# Editing an antibody Fv against a DUF4440 domain protein

An N-terminal methionine marked one end of the site on the target, a DUF4440 domain-containing protein from Alphaproteobacteria. The site continued into a helix and across neighbouring strands. All structures and outcomes described here were predicted by modelling, and none was tested experimentally.

Target sequence: MSNSAIQAALNTMQAHVEALNARDPQAIAKTLHFPHYRLSGTEVKVWETPDSYMDDFHRRAGDDWGHTEWGHLRPVQVSADKVHLDVEVKRFNTAGDPLVSFISLWAITQVDGIWAAKLRSSFAKDLS

Starting Fv: VH: QVQLVQSGAEVKKPGASVKVSCKASGYTSEYDAMHWVRQAPGQGLEWMGEIIPDFGIINYNEKFKSRVTMTRDTSTSTVYMELSSLRSEDTAVYYCARDNILSHDVLWGQGTTVTVSS VL: DIQMTQSPSSLSASVGDRVTITCRASQGIDDDLAWYQQKPGKAPKLLIYSASSLQTGVPSRFSGSGSGTDFTFTISSLQPEDIATYYCQQHFGTSVTFGQGTKLEIK

Co-folded model of the target and the binder:
């Protein structure tokens, strides 16, 4: 019987992308632990609370983003309360054409019985 | 049509090592996990550990962690369990079992009898 | 590590009887529990997964219930072919533990 930590991490990622594509910031925040950390390039963004995440979500200017898919979700390291995932992020515009694809490392952790993403480190593309 | 075929019976002396193989035939998935479970004569089932071959993830039962090594050869769909420093208490039938992290089907190999005697 | 205490260790019953076997986990394991049947000289066979879900092809006289720490396996009407040893198995997190087994015999 397969261990439940990997399954919980994969379920967290699926819930996250579904909430993101539904443009439901409260549902997105439920898939995150707070403080939540994002490293992009050399800069760390920290969201201390769900409200801080909601504020940034509402402030983001419209873009041509239509939806996001996971190209892969590969467990790299696992423990009873932590899973490191190698993630391919694929973003598409509203017409369904590819916008960007990048690799990200996500740490999904169990805290007080709840699995959610604590941090991620992304090789996000700049305007180049 | 998927089958798990294990290597044949082994007789070993105390202090030796044994390496048991388990080959999957038929369709496999990258999310397949391969487990090793042993059963001493007249005793219950004892989980030794798991390997997820396509990701190279291994989880050992702490009881065996110092003596067990699990490896894979993904090109032949084969996993291996090696148990070192054998004792008479290691006499058992050793099973491999496969399940999928995303499903509930469990498939068992036929078992491999390992006998440790002086 | 998570210990599984299975009760009783052996049981003798008549064809048609209702049979109940219990497992207790040393900590909460949600519904990450399975029940296996093992006949002499054979590999185990999965009967129940996720505490209460019947595996495909398993007769409906088999059932399971419970969550957290206390789990129950039931055979509603014992049949001659149900002679076996039954094991509960937890898979919470990264650990797997079997109960010690219940040997079921028919009078």
């Amino acid at each position: 019987m397969s261990n439940s930590a990997i399954q919980a991490a994969l379920n967290t990622m699926q819930a996250h992308v579904e909430a993101l594509n539904a443009r439901d910031p409260q549902a997105i925040a439920k898939t995150l632990h707070f403080p939540h950390y994002r490293l992009s390039g050399t800069e760390v963004k920290v969201w201390e609370t769900p409200d801080s995440y909601m504020d940034d979500f509402h402030r983001r200017a419209g873009d041509d983003w239509g939806h996001t898919e996971w190209g892969h979700l590969r467990p790299v390291q696992v423990s009873a309360d932590k899973v490191h995932l190698d993630v391919e992020v694929k973003r598409f515009n509203t017409a369904g054409d590819p916008l960007v694809s990048f690799i990200s490392l996500w740490a999904i952790t169990q805290v007080d019985g709840i699995w959610a993403a604590k941090l991620r480190s992304s090789f996000a593309k700049d305007l180049s | 049509q998927v089958q798990l075929v294990q290597s044949g019976a082994e007789v070993k002396k105390p202090g030796a090592s044994v390496k048991v193989s388990c080959k999957a035939s038929g369709y496999t998935s990258e999310y397949d996990a391969m487990h090793w479970v042993r059963q001493a004569p007249g005793q219950g089932l004892e989980w030794m550990g798991e390997i997820i071959p396509d990701f190279g993830i291994i989880n050992y039962n702490e009881k065996f962690k110092s003596r067990v090594t699990m490896t894979r050869d993904t090109s032949t769909s084969t996993v291996y369990m090696e148990l070192s420093s054998l004792r008479s208490e290691d006499t058992a039938v050793y099973y491999c079992a496969r399940d999928n992290i995303l499903s509930h089907d469990v498939l068992w190999g036929q078992g491999t009898t390992v006998t440790v005697s002086s | 590590d998570i210990q599984m205490t299975q009760s009783p260790s052996s049981l003798s019953a008549s064809v048609g009887d209702r049979v109940t076997i219990t497992c207790r986990a040393s900590q909460g394991i949600d519904d990450d529990l399975a029940w296996y049947q093992q006949k002499p000289g054979k590999a185990p066979k999965l009967l129940i997964y996720s505490a209460s879900s019947l595996q495909t092809g398993v007769p409906s006289r088999f059932s399971g219930s419970g969550s957290g720490t206390d789990f129950t396996f039931t055979i509603s009407s014992l049949q001659p072919e149900d002679i076996a040893t039954y094991y509960c198995q937890q898979h919470f997190g990264t650990s797997v533990t079997f109960g010690q087994g219940t040997k079921l015999e028919i009078k």

Residues are numbered sequentially along each chain, and the binder's are marked heavy or light. In the starting model, both CDR3 loops met the target's N-terminus, while heavy CDR1 and CDR2 reached the strand around target Pro75.

## 1. Heavy E50P and heavy L102I

Heavy Glu50, in CDR2, hydrogen-bonded to target Asn3, and heavy Leu102, in CDR3, lay against target Leu10. Under E50P and L102I, interaction with the target was predicted to be strongly disfavoured. No reliable pose emerged. Proline cannot supply that hydrogen bond and may have distorted the backbone, although isoleucine could also have contributed.

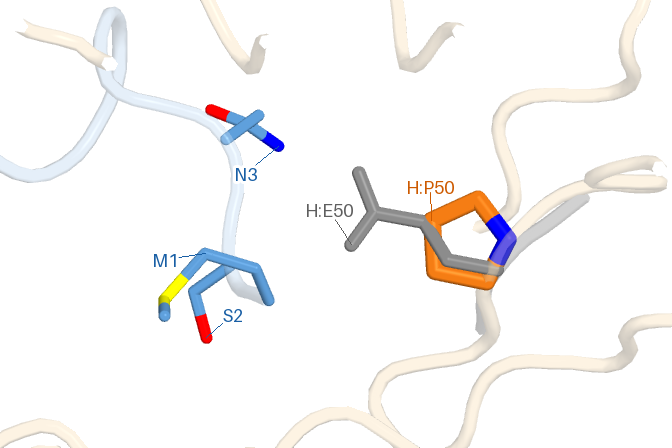
Heavy E50P laid onto the earlier pose near target Met1, Ser2 and Asn3, with the old side chain gray, the new orange and the target blue. Only one of the repeated predictions is pictured each time, with dashes for its possible hydrogen bonds; only those that persist from model to model count as bonds in the text.

## 2. Heavy E50Y and light G93A

E50Y replaced the same partner of target Asn3, while G93A altered light Gly93, whose backbone bonded to target Ser4 and Ala5 from CDR3. The modelled interaction roughly kept the strength of the starting design, which was retained. Heavy Tyr50 still bonded to Asn3, suggesting that a charge was unnecessary. Light Ala93 kept a backbone bond to Ser4 and touched target Ala80, but lost the bond to Ala5.

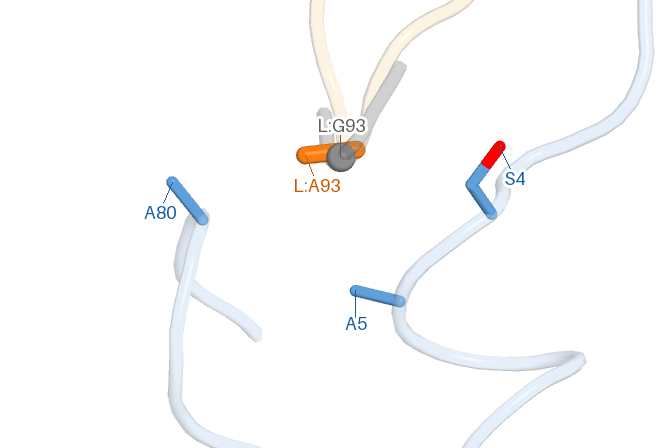
Light G93A with target Ser4, Ala5 and Ala80.

## 3. Heavy N100G and light T94S

In the CDR3 loops, heavy Asn100 grazed target Ser2 and light Thr94 rested on target Ser79. The predicted effect of N100G and T94S was much weaker binding. The complex could not be modelled confidently. Glycine may have loosened the heavy loop, or threonine's methyl group may have been needed for packing.

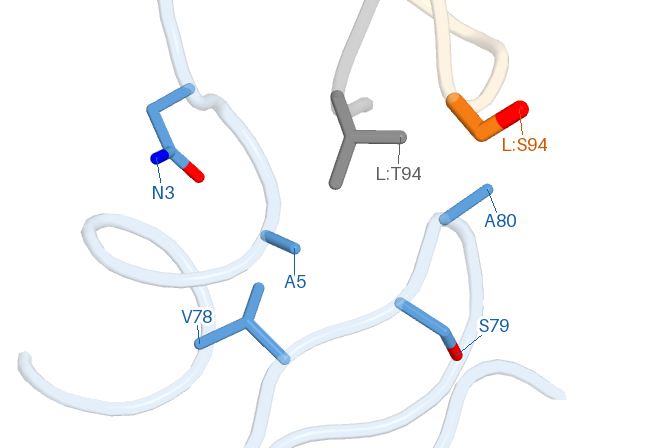
Light T94S with target Asn3, Ala5, Val78, Ser79 and Ala80.

## 4. Heavy D99A and light H91Y

Heavy Asp99, in CDR3, hydrogen-bonded to target Met1 and Ser2. Light His91, also in CDR3, touched Met1 and bonded to Ser2 and Ser4. Predicted affinity after D99A and H91Y stood above that of the starting design, and both edits were carried forward.

Heavy Ala99 kept only a contact with Met1, while light Tyr91 lay across Ser2 and Ser4 and preserved the backbone bond to Ser4. Heavy His104 gained a bond to target Gln7, and light Tyr36 to the Met1 backbone. Broader aromatic packing or removal of a partly buried charge could explain the gain.

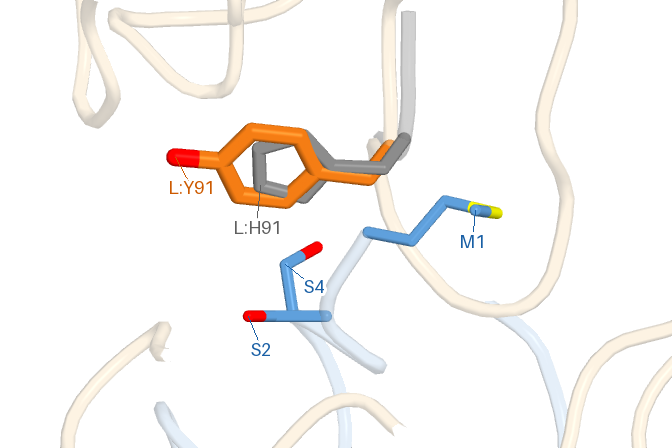
Light H91Y with target Met1, Ser2 and Ser4.

## 5. Heavy I57V and light Y91H

Heavy Ile57, in CDR2, covered target Pro75 and Val78, and light Tyr91 covered target Ser2 and Ser4. Following I57V and Y91H, the binder was expected to bind far more weakly than design 4. No dependable pose was found. Both side chains shrank, possibly reducing packing in separate parts of the site.

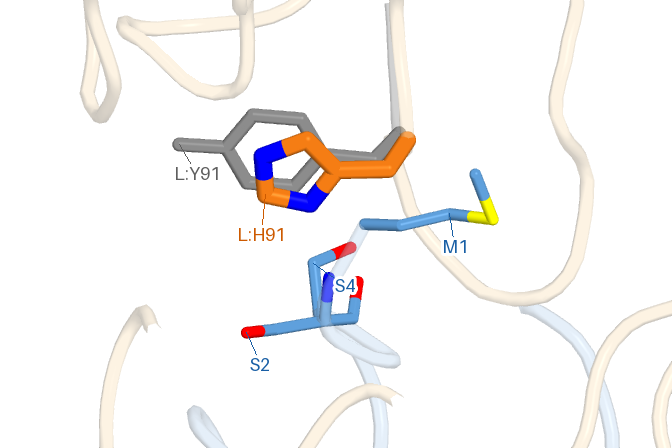
Light Y91H with target Met1, Ser2 and Ser4.

## 6. Heavy I52L and light Y91L

Heavy Ile52, in CDR2, only brushed target Ile6, whereas light Tyr91 sat against target Ser2 and Ser4. I52L and Y91L left the predicted hold much looser than in design 4. The binder's placement became uncertain. Leucine may have fitted the serines less well than a flat ring, though the altered branching at heavy 52 could also have mattered.

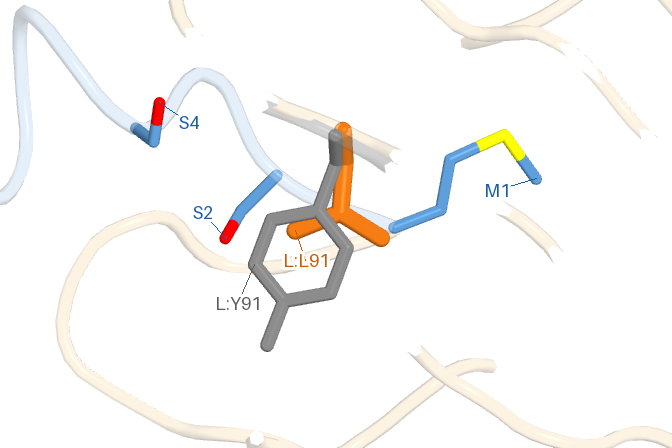
Light Y91L with target Met1, Ser2 and Ser4.

## 7. Heavy F55M and light Y91D

Heavy Phe55, in CDR2, lay on target Arg74 and Pro75, and light Tyr91 on target Ser2 and Ser4. Under F55M and Y91D, the computed interaction was heavily disfavoured relative to design 4. No trustworthy arrangement resulted. Both rings were gone, and aspartate may have been costly to shield from water.

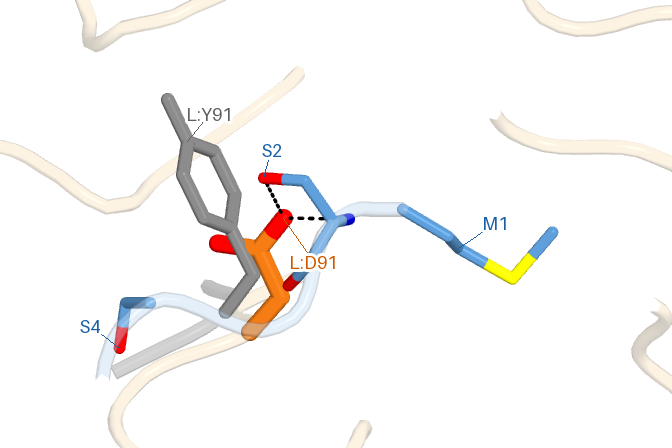
Light Y91D with target Met1, Ser2 and Ser4.

## 8. Heavy H104N and light F92Y

In the CDR3 loops, heavy His104 hydrogen-bonded to target Ser2 and Gln7, while light Phe92 skimmed target Ser4 and Gln110. With H104N and F92Y, the predicted interaction gained strength over design 4, making this the best design so far. Heavy Asn104 preserved the histidine's bonds, and light Tyr92 added one to Gln110. The new hydroxyl offered a plausible explanation, although neither edit was tried alone.

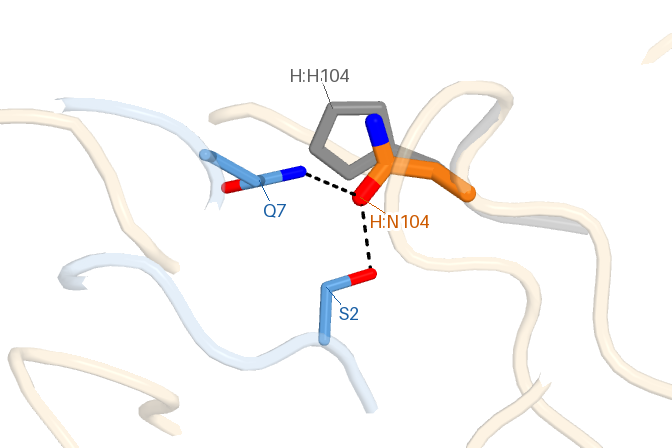
Heavy H104N with target Ser2 and Gln7.

## 9. Heavy N104H and light Y91H

Heavy Asn104 bonded to target Ser2 and Gln7, and light Tyr91 lay along target Ser2 and Ser4. The expected effect of N104H and Y91H was weaker binding than in design 8. Light His91 still engaged Met1, Ser2 and Ser4, but heavy His104 made no stable contact, and light Tyr36 lost its bond to Met1. Since His104 had formed bonds alongside Tyr91 in design 4, these positions may have depended on each other.

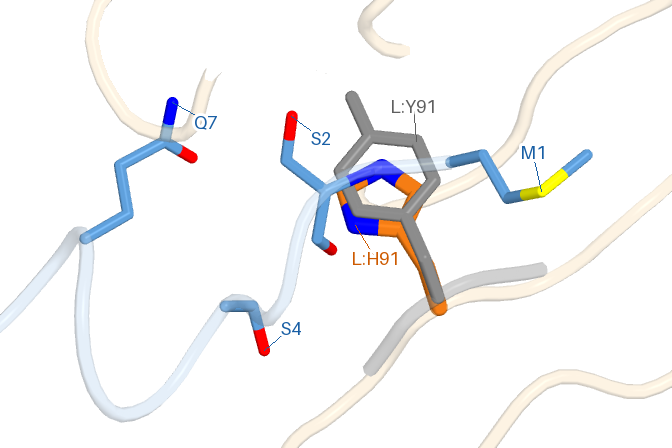
Light Y91H with target Met1, Ser2, Ser4 and Gln7.

## 10. Heavy F55Q and light Y91V

Heavy Phe55 covered target Arg74 and Pro75, while light Tyr91 met target Ser2 and Ser4. Modelled affinity after F55Q and Y91V stood far below that of design 8. The pose was unresolved. Glutamine probably offered proline a poorer surface, and valine may have been too short to span the serines.

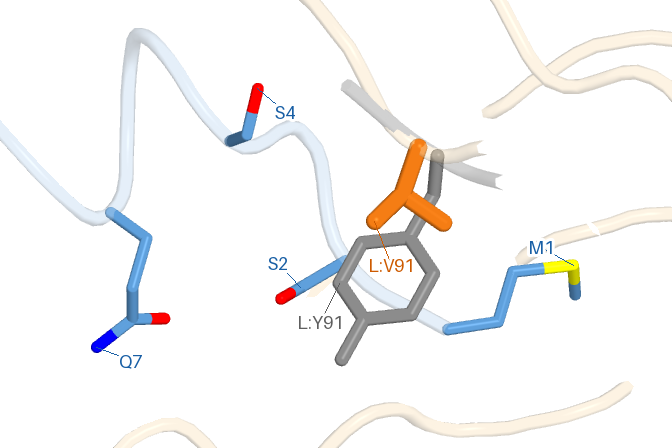
Light Y91V with target Met1, Ser2, Ser4 and Gln7.

## 11. Heavy F55L and light Y91L

Leucine replaced both heavy Phe55, over target Arg74 and Pro75, and light Tyr91, over target Ser2 and Ser4. Following F55L and Y91L, the binder was predicted to bind much more weakly than design 8. It found no convincing position. Hydrophobicity alone was apparently insufficient at one or both sites.

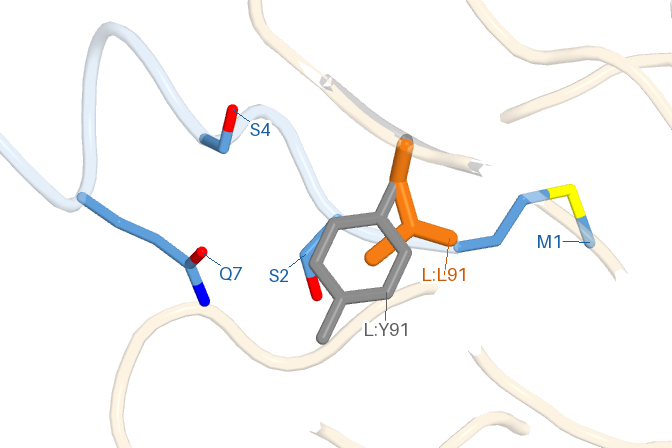
Light Y91L laid onto the earlier pose near target Met1, Ser2, Ser4 and Gln7.

## 12. Heavy Y31F and heavy N104S

Heavy Tyr31, in CDR1, touched target Leu10 and bonded to the backbone of target Leu73. Heavy Asn104 bonded to target Ser2 and Gln7. Y31F and N104S left the predicted hold about as it was, so design 8 was retained.

Heavy Phe31 lost the hydrogen bond but contacted target Ile6, Leu10 and Pro75. Heavy Ser104 merely grazed target Met1, while heavy His35 and Glu50 gained bonds to Ser2. The new contacts may have offset the losses.

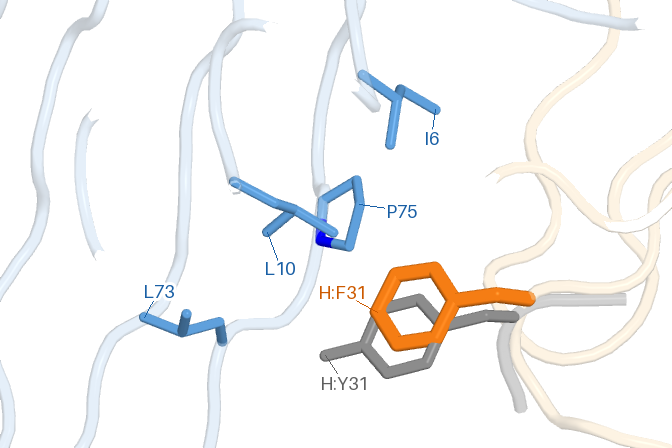
Heavy Y31F with target Ile6, Leu10, Leu73 and Pro75.

## 13. Heavy Y31H and light Y91R

Heavy Tyr31 engaged target Leu10 and Leu73, and light Tyr91 engaged target Ser2 and Ser4. Under Y31H and Y91R, the modelled interaction was strongly disfavoured relative to design 8. No pose could be trusted. Histidine may have been too polar beside Leu10, and arginine's charge may have been unwelcome near the N-terminus.

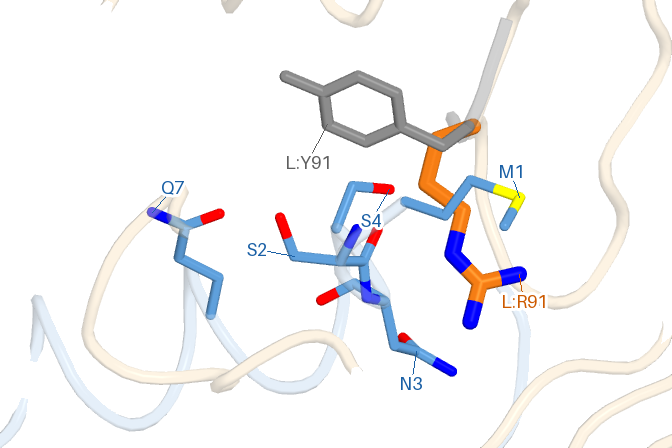
Light Y91R with target Met1, Ser2, Asn3, Ser4 and Gln7.

## 14. Heavy Y31R and heavy I52L

Heavy Tyr31 rested against target Leu10 and bonded to Leu73, while heavy Ile52 lightly touched target Ile6. With Y31R and I52L, the predicted interaction lost much strength against design 8. The complex was poorly defined. Arginine probably suited this hydrophobic patch badly, but I52L, also present in design 6, could have been responsible.

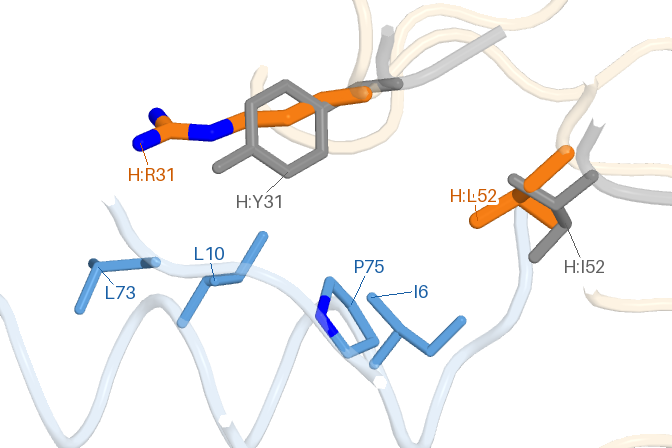
Heavy Y31R and I52L with target Ile6, Leu10, Leu73 and Pro75.

## 15. Light Y91R and light G93N

Light Tyr91 and Gly93 both bonded through their backbones to target Ser4, with Gly93 also reaching Ala5. The computed effect of Y91R and G93N was far weaker binding than in design 8. No credible pose remained. Arginine again displaced the ring, and asparagine may have crowded a position that had accommodated alanine.

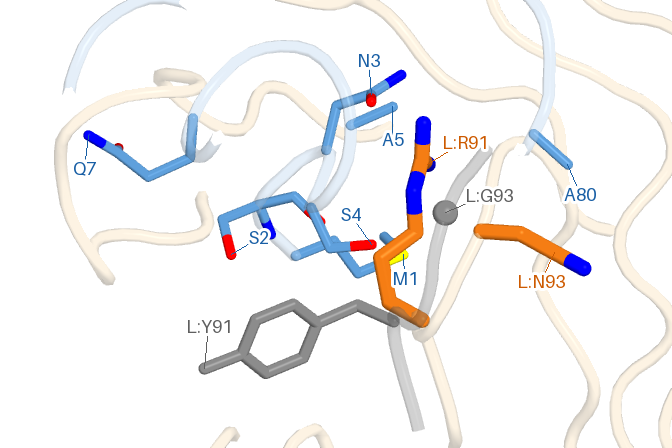
Light Y91R and G93N with target Met1 to Ala5, Gln7 and Ala80.

## 16. Light Y92T and light T94L

Light Tyr92 bonded to target Gln110, and light Thr94 touched target Val78 and Ser79. Predicted affinity after Y92T and T94L stood below that of design 8. Light Leu94 extended its packing to target Ala80, but light Thr92 only brushed Ser4, and heavy Asn104 lost its bond to Gln7. Threonine was probably too short to reach Gln110, a loss that the added packing apparently did not offset.

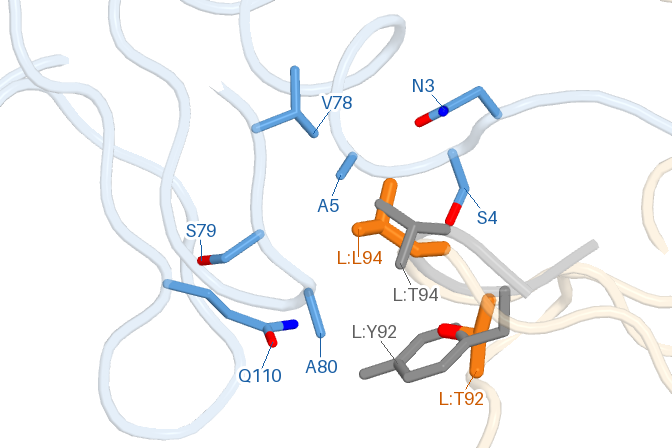
Light T94L and Y92T with target Asn3 to Ala5, Val78 to Ala80 and Gln110.

## 17. Heavy I101L and heavy S103T

In heavy CDR3, Ile101 contacted target Asn3, Ile6 and Gln7, with a backbone bond to Gln7, while Ser103 had no persistent partner. Following I101L and S103T, the binder was predicted to bind more strongly than design 8, and both edits were kept.

Heavy Leu101 lay against target Ser2 and Ile6, heavy Thr103 made no lasting contact, and heavy Ala99 and light Val96 lost touch with target Met1. These contacts did not explain the gain, which may have reflected a better loop shape.

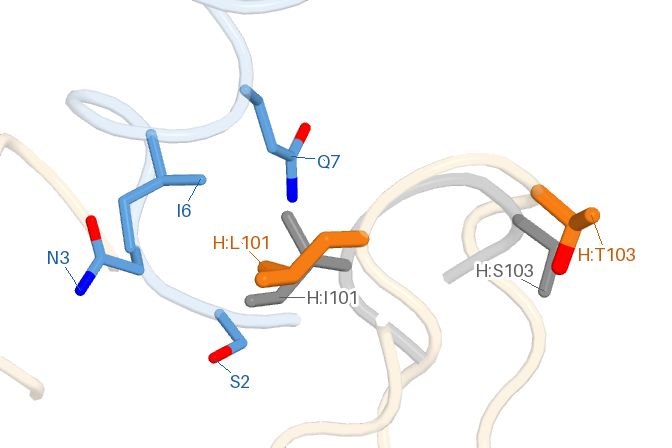
Heavy I101L and S103T with target Ser2, Asn3, Ile6 and Gln7.

## What the predictions favoured

Design 17 was the best overall, carrying heavy D99A, I101L, S103T and H104N with light H91Y and F92Y. Its predicted binding far exceeded that of the starting design, although confidence in the interface was moderate.

Final Fv: VH: QVQLVQSGAEVKKPGASVKVSCKASGYTSEYDAMHWVRQAPGQGLEWMGEIIPDFGIINYNEKFKSRVTMTRDTSTSTVYMELSSLRSEDTAVYYCARANLLTNDVLWGQGTTVTVSS VL: DIQMTQSPSSLSASVGDRVTITCRASQGIDDDLAWYQQKPGKAPKLLIYSASSLQTGVPSRFSGSGSGTDFTFTISSLQPEDIATYYCQQYYGTSVTFGQGTKLEIK

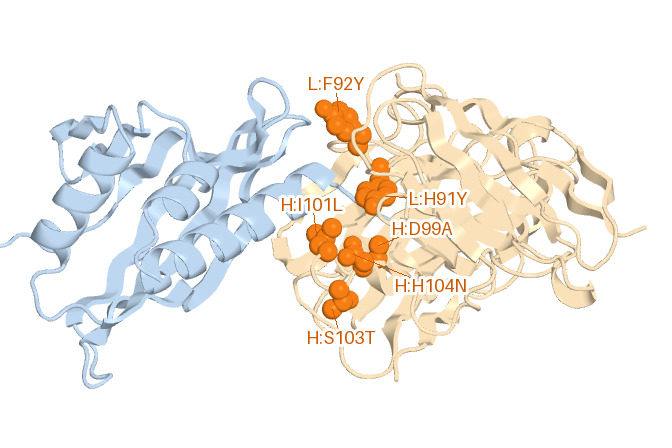
The final complex, with the target pale blue, the binder pale orange and side chains that differ from the start as orange spheres.

The predictions favoured enclosing the target's N-terminus, with tyrosine at light 91 over Met1, Ser2 and Ser4, a small residue at light 93 allowing backbone bonding, and a hydrogen-bonding side chain at heavy 50 for Asn3. Alanine at heavy 99 and leucine at heavy 101 accompanied predicted gains, as did a light Tyr92 long enough to reach target Gln110. Along the helix and strands, the models favoured tyrosine or phenylalanine at heavy 31 against target Leu10, with heavy Phe55, heavy Ile57 and light Thr94 covering target Arg74, Pro75, Val78 and Ser79.

Because edits came in pairs, individual assignments remained inferences. With that caution, the predictions argued against non-aromatic residues at light 91 or heavy 55, histidine or arginine at heavy 31, proline at heavy 50, leucine at heavy 52 and glycine at heavy 100.